User: How can a small protein grip a site that combines exposed strand backbone, greasy patches and charged side chains? The target is a Hahella protein, histone acetyltransferase HPA2/related acetyltransferase.

Target: MQTLTLRRAGAADAAALLPLIEQLGYSLTQAQLDHTLSILLHDSHAHFMVAASDDNIHGFIQSNLKRTLIAGGYVEIVSLVVDESVRGQGVGGMLIESVKEWAKQQGVYKIRLGSRIHREQAHQFYEGLGFTRIKTQHWFEITL

Starting minibinder: DDDYGNYDYIVLAAYDDNGKLLVREKFKVPKDAPFTITATITKDTVRIVYEVDGERQERIYKR

Structure prediction before any mutation:
Amino acid sequence: MQTLTLRRAGAADAAALLPLIEQLGYSLTQAQLDHTLSILLHDSHAHFMVAASDDNIHGFIQSNLKRTLIAGGYVEIVSLVVDESVRGQGVGGMLIESVKEWAKQQGVYKIRLGSRIHREQAHQFYEGLGFTRIKTQHWFEITL
Amino acid sequence: DDDYGNYDYIVLAAYDDNGKLLVREKFKVPKDAPFTITATITKDTVRIVYEVDGERQERIYKR
């Protein structure tokens, strides 16, 4: 990797983001992604950065400021995706470093994420960056 | 409000192929205007180009 640009995600990025989302095993229409993107780009509690070169997005990080009664304030990394072809080249670390600084600006000093229990490579990546495992939990959902 | 009212701070960290940190720099960026921070890594240098509102700043670091 010789050149990489760090910038905010923009409204025109939906098409370039789709291949990365598909690498995670999700299928979204571009209309669904355009809609969600338009909301996130106007949310002052969201931090959405891309690492790009030329016309390609090689990784993105989407995170949210959370304020909770019991745990206080922290930033949640909702999605961190790095294209398989550029893994091991520091893109994930670059994206996470941008979130660390943003969190401090929000006055919070904890960053949290959930990772599925079987994703050992992801766990090693986060631990190598200084994250520690704090809990395991079930997620429950109801559709209305 | 004026401390971070119209600005954010963004850190760019660039790494070599072995995962070694080459450069970590903090930039003051606007909240309401686009910007880019571009790292170009060669054998001898890391070039960082920060661009906002048509203004371009460049920093070159030796490896």
């Amino acid at each position: 990797m010789q050149t990489l640009t760090l910038r905010r995600a923009g409204a025109a990025d939906a098409a370039a983001l789709l291949p990365l989302i598909e690498q995670l095993g999700y299928s979204l229409t571009q209309a669904q992604l355009d809609h969600t993107l338009s909301i996130l780009l106007h949310d002052s509690h969201a931090h959405f950065m891309v690492a790009a070169s030329d016309d390609n997005i090689h990784g993105f990080i989407q995170s949210n400021l959370k304020r909770t009664l019991i745990a206080g304030g922290y930033v949640e990394i909702v999605s961190l995706v790095v294209d398989e072809s550029v893994r091991g080249q520091g893109v994930g670390g670059m994206l996470i470093e941008s979130v660390k600084e943003w969190a401090k600006q929000q006055g919070v000093y904890k960053i949290r994420l959930g990772s599925r229990i079987h994703r050992e490579q992801a766990h090693q990546f986060y631990e190598g960056l200084g994250f520690t495992r704090i809990k395991t939990q079930h997620w429950f959902e109801i559709t209305l | 409000d004026d401390d971070y009212g119209n600005y954010d701070y963004i850190v760019l960290a660039a790494y070599d192929d072995n995962g070694k940190l080459l450069v970590r720099e903090k930039f003051k960026v606007p909240k309401d205007a686009p910007f880019t921070i571009t790292a170009t890594i060669t054998k001898d240098t890391v070039r960082i180009v920060y661009e906002v509102d048509g203004e371009r700043q460049e920093r070159i670091y030796k490896r």

Reply: The starting design pairs a strand with the target's backbone and sets side chains against a nearby helix. All structures and binding effects here are a model's presumably reasonable guesses, not measurements.

User: Does the D8L, Y9F, L12I mutant gain or lose affinity?

Reply: It loses a great deal of predicted affinity. Originally, binder D8 forms a salt bridge with target R8, Y9 lies against target E101 and Q105, and L12 meets target L6. The mutant cannot be placed reliably, and no single change can be blamed.

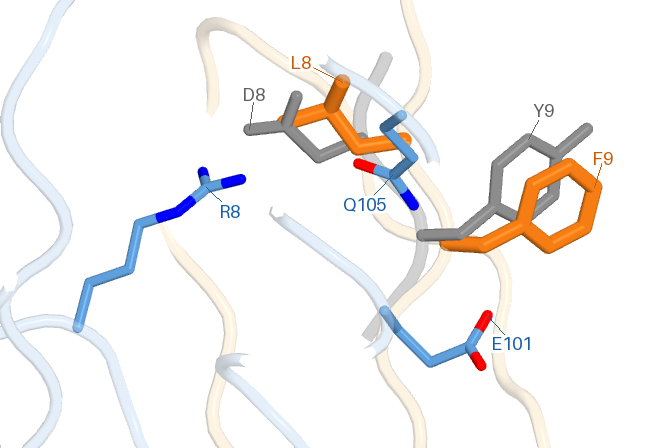
Y9F and D8L near target R8, E101 and Q105, with old side chains gray, new ones orange and target residues blue. In every panel, a dashed line is a polar contact in that particular model; the text follows the consensus of the predictions, so the two can differ.

User: Does Y15F disrupt association?

Reply: No, predicted association improves. Both rings rest on target G90 and G93, where glycine leaves the backbone accessible. Dropping the hydroxyl may lower the cost of shedding water there. This mutant becomes the parent sequence.

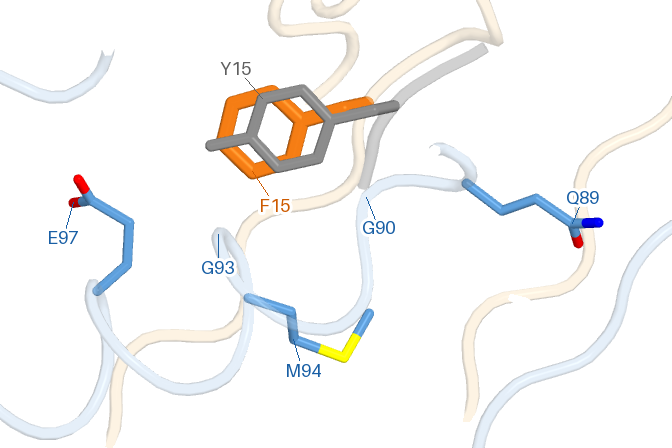
Y15F beside target G90, G93 and their neighbors.

User: What do Y9P, V23A and Y61N do to affinity?

Reply: They reduce predicted affinity. Binder P9 touches target E101 and Q105 but loses the backbone hydrogen bond to the latter, perhaps because proline lacks an amide hydrogen. The other changes lie outside the interface and could affect folding.

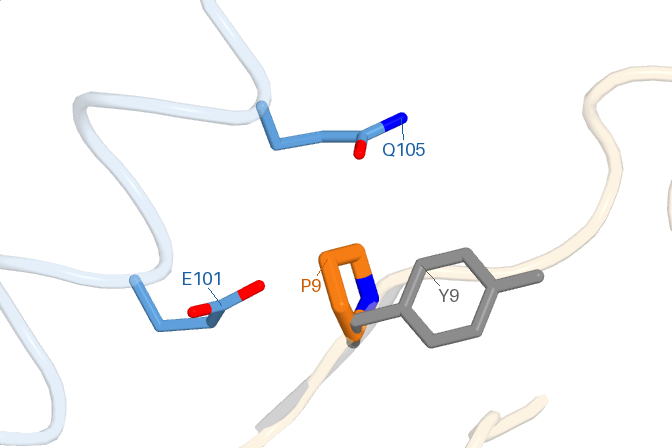
Y9P with target E101 and Q105.

User: Do D32G, I48V and K62P bring a gain or a loss?

Reply: A gain in predicted affinity. Binder G32 grazes target R8, while V48 and P62 make no lasting contact. Binder Y4 now meets target Q105 and Y9 shifts onto target E101, though some other contacts disappear. The cause is unclear, and all three changes enter the parent sequence.

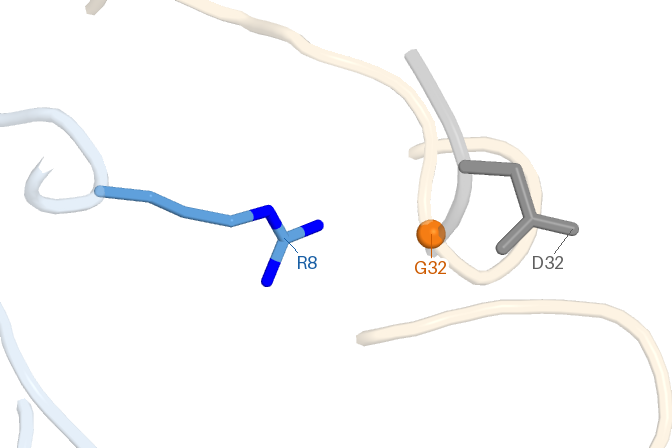
D32G near target R8.

User: Do Y4N and I37P disrupt association?

Reply: Yes, severely, in the prediction. Binder position 4 leaves target Q105, position 37 loses its backbone hydrogen bond with target L6, and the binder sits differently. Proline plausibly interrupts the strand pairing, though Y4N may contribute.

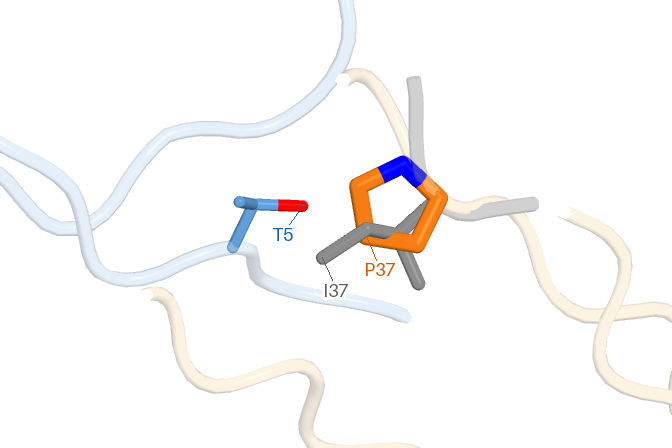
I37P near target T5, with the old binder laid onto the new pose.

User: What does F35L do to affinity?

Reply: It sharply reduces predicted affinity. Binder F35 nestles against target R7, R8 and M49, whereas the mutant has no dependable placement. Leucine is also hydrophobic, so the ring's size and flat face probably matter.

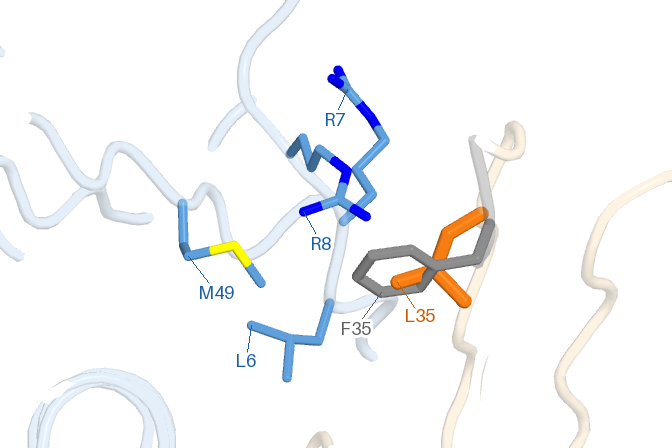
F35L laid onto the earlier pose, beside target L6, R7, R8 and M49.

User: Does the I10S, D17E mutant gain or lose affinity?

Reply: It is predicted to lose heavily. Binder I10 only brushes target L6, M49 and E101, but S10 hydrogen-bonds to the backbone of target L6 as the binder shifts. Binder position 17 trades faint contact with target G88 and Q89 for target M1. New hydrogen bonds apparently need not compensate for a displaced interface.

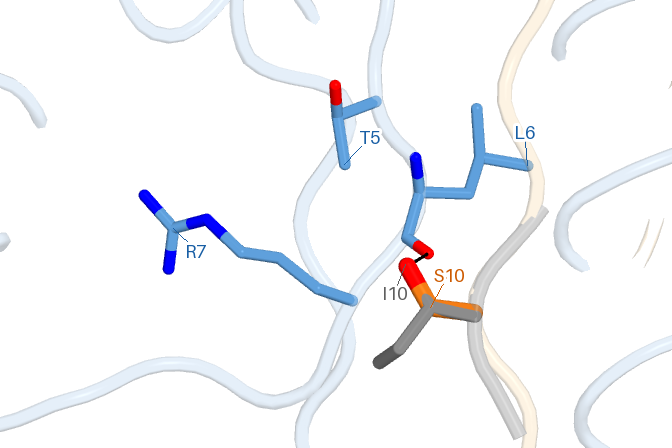
I10S near target T5, L6 and R7, with the old binder laid onto the new pose.

User: Do Y4L and F35Q disrupt association?

Reply: Yes, modelled association is far weaker. The rings that meet target Q105 and the target's R7, R8 and M49 patch are gone, and no trustworthy arrangement emerges. Given F35L, losing binder F35 may be enough.

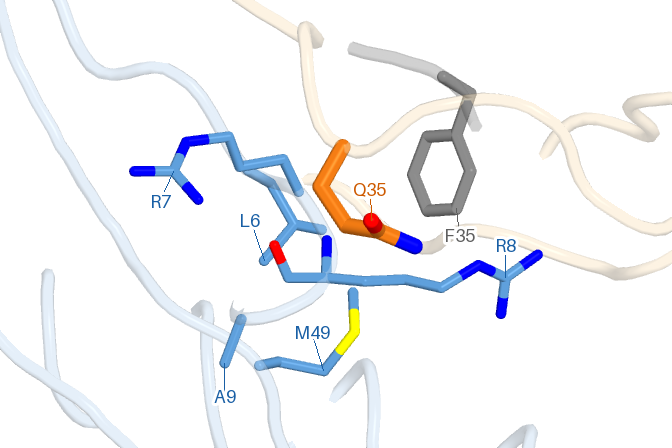
F35Q laid onto the earlier pose, near target R7, R8 and M49.

User: What does T40Q do to affinity?

Reply: It leaves predicted affinity about the same. Binder T40 touches target M1 and hydrogen-bonds to target T3, while glutamine only skims that stretch, suggesting these contacts are dispensable. The parent sequence keeps threonine.

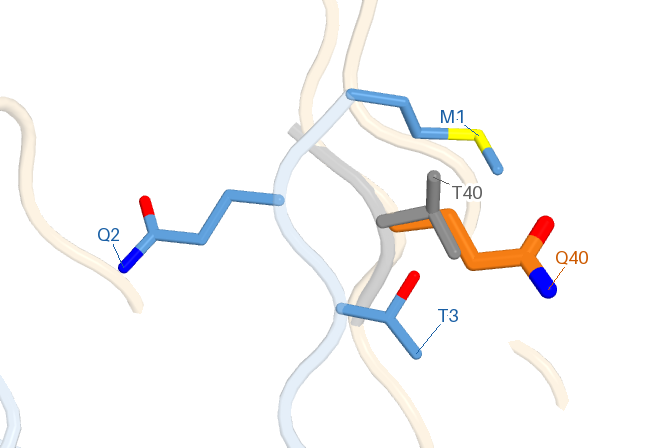
T40Q beside target M1, Q2 and T3.

User: Is affinity gained or lost with Y9L and K26P?

Reply: Much is lost, by prediction. Binder L9 still meets target E101 but drops the backbone bond to target Q105. K26P removes a salt bridge to target E101 and may distort its own strand. Either change could be responsible.

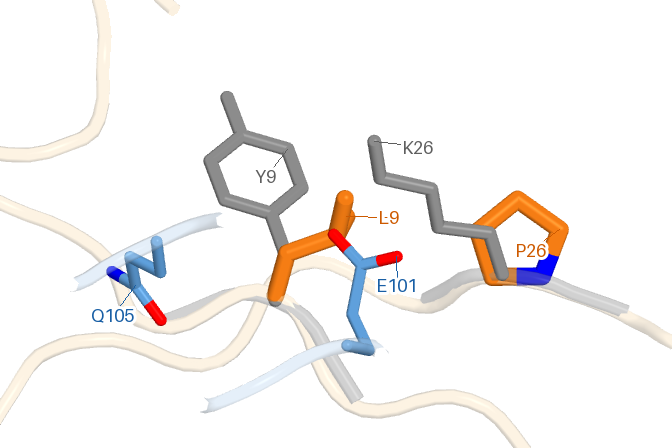
Y9L and K26P with target E101 and Q105.

User: Does A13K disrupt association?

Reply: Yes, predicted association suffers greatly. Binder A13 sits against target E97, and the mutant finds no convincing fit. Lysine offers a complementary charge, but there is probably too little room for it.

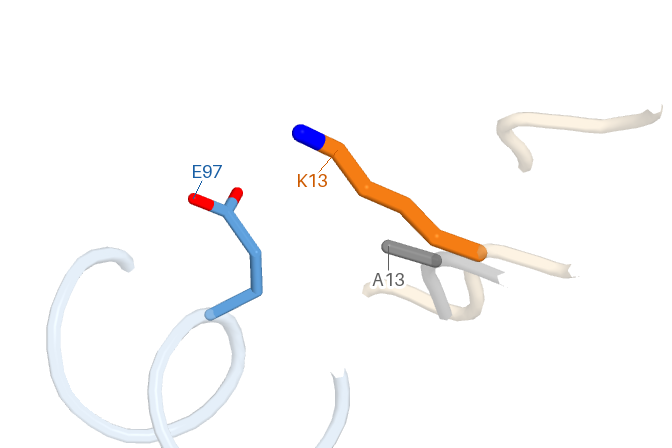
A13K beside target E97.

User: What do Y9H and V11H do to affinity?

Reply: They lower computed affinity steeply. Binder Y9 and V11 both lean on target E101, and with histidines the binder's placement becomes uncertain. These polar rings may cover glutamate's carbon chain poorly, though their effects cannot be separated.

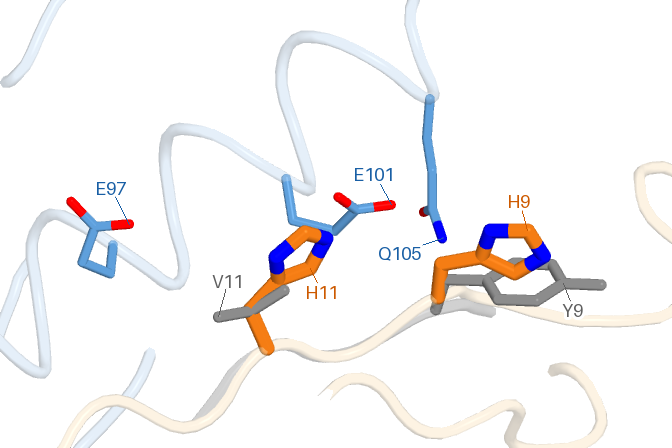
V11H and Y9H laid onto the earlier pose, near target E97, E101 and Q105.

User: Does the A33K, I37H mutant gain or lose affinity?

Reply: A large loss is expected. The backbone bonds from binder A33 to target R8 and binder I37 to target L6 vanish, and H37 meets target T3 in a different binding arrangement. Either new side chain might obstruct the pairing.

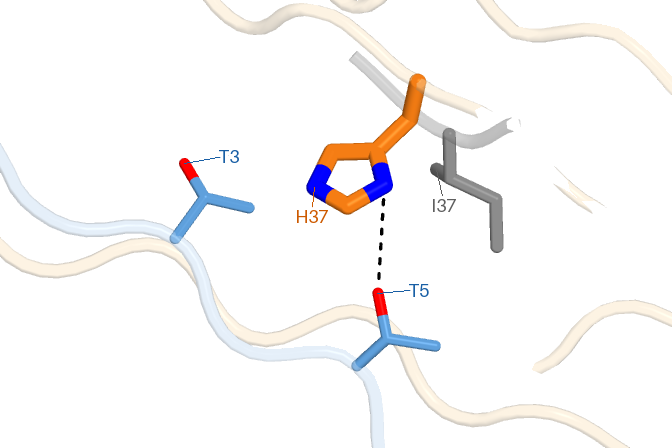
I37H near target T3 and T5, with the old binder laid onto the new pose.

User: Does D8H disrupt association?

Reply: Yes, strongly, according to the model. Binder D8's salt bridge to target R8 gives way to glancing contacts with target R8 and Q105, and binder Y4 loses its hold on the latter. Mostly neutral histidine presumably cannot replace the negative charge.

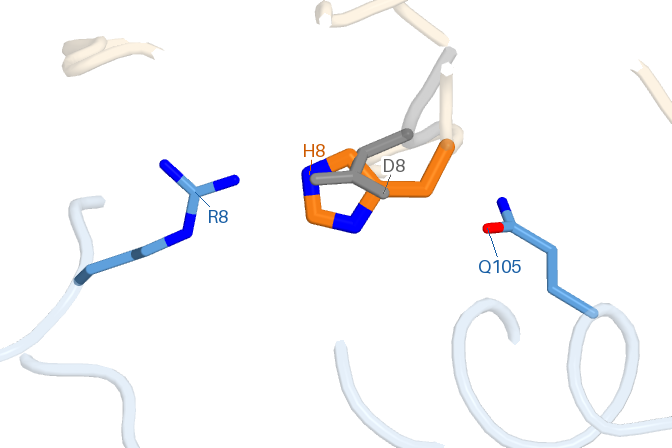
D8H with target R8 and Q105.

User: What do K26R and V52A do to affinity?

Reply: They raise predicted affinity. Binder R26 retains the packing and salt bridge with target E101, and binder D2 no longer sits near that like charge. Arginine's broad charged group may fit better, but V52A, despite lacking steady contact, could contribute. Both join the parent sequence.

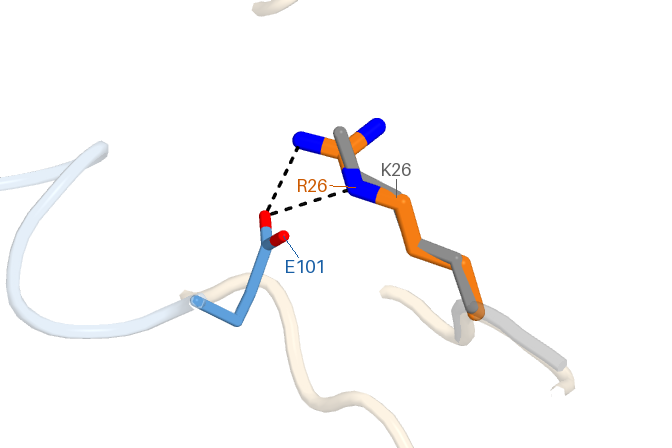
K26R beside target E101.

User: Does the I37Y mutant gain or lose affinity?

Reply: It loses much of its predicted affinity. The backbone bond with target L6 survives, so the contacts do not explain the drop. Tyrosine may be too bulky here.

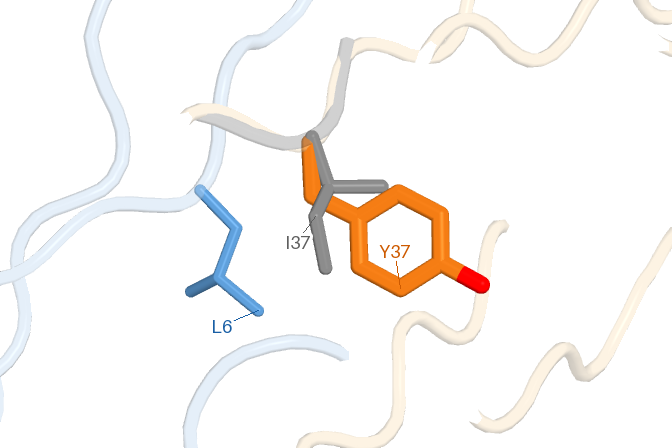
I37Y beside target L6.

User: Which design comes out best?

Reply: The one carrying Y15F, K26R, D32G, I48V, V52A and K62P, predicted to bind far better than the start.

Its sequence: DDDYGNYDYIVLAAFDDNGKLLVRERFKVPKGAPFTITATITKDTVRVVYEADGERQERIYPR

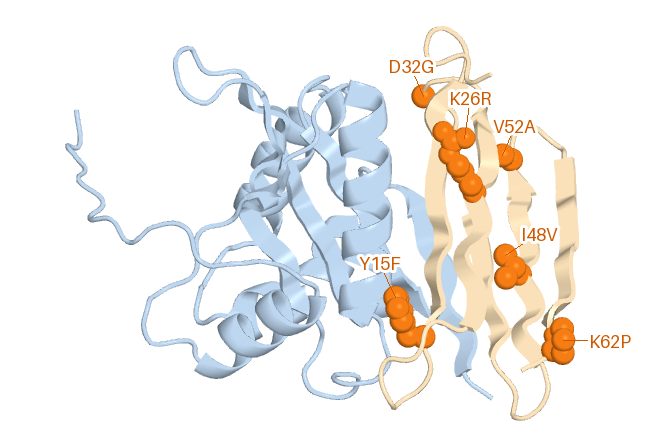
The final complex, with the target pale blue, the binder pale orange and side chains that differ from the start as orange spheres.

User: What does this target want from a binder?

Reply: The predictions favor backbone pairing of binder I37, A39 and I41 with target L6, L4 and Q2. Around target R8, they favor an acid at binder position 8 and an aromatic ring at 35.

Along the helix, they favor binder F15 over the target's glycines, a small residue at 13, and Y9 and V11 against target E101. Positive side chains at binder 24 and 26 pair with target E97 and E101, although 24 is untested.

They argue against proline in the contacting strands, bulky replacements at binder 13 or 37, and losing the charge at 8 or the ring at 35. Binder position 40 appears more forgiving.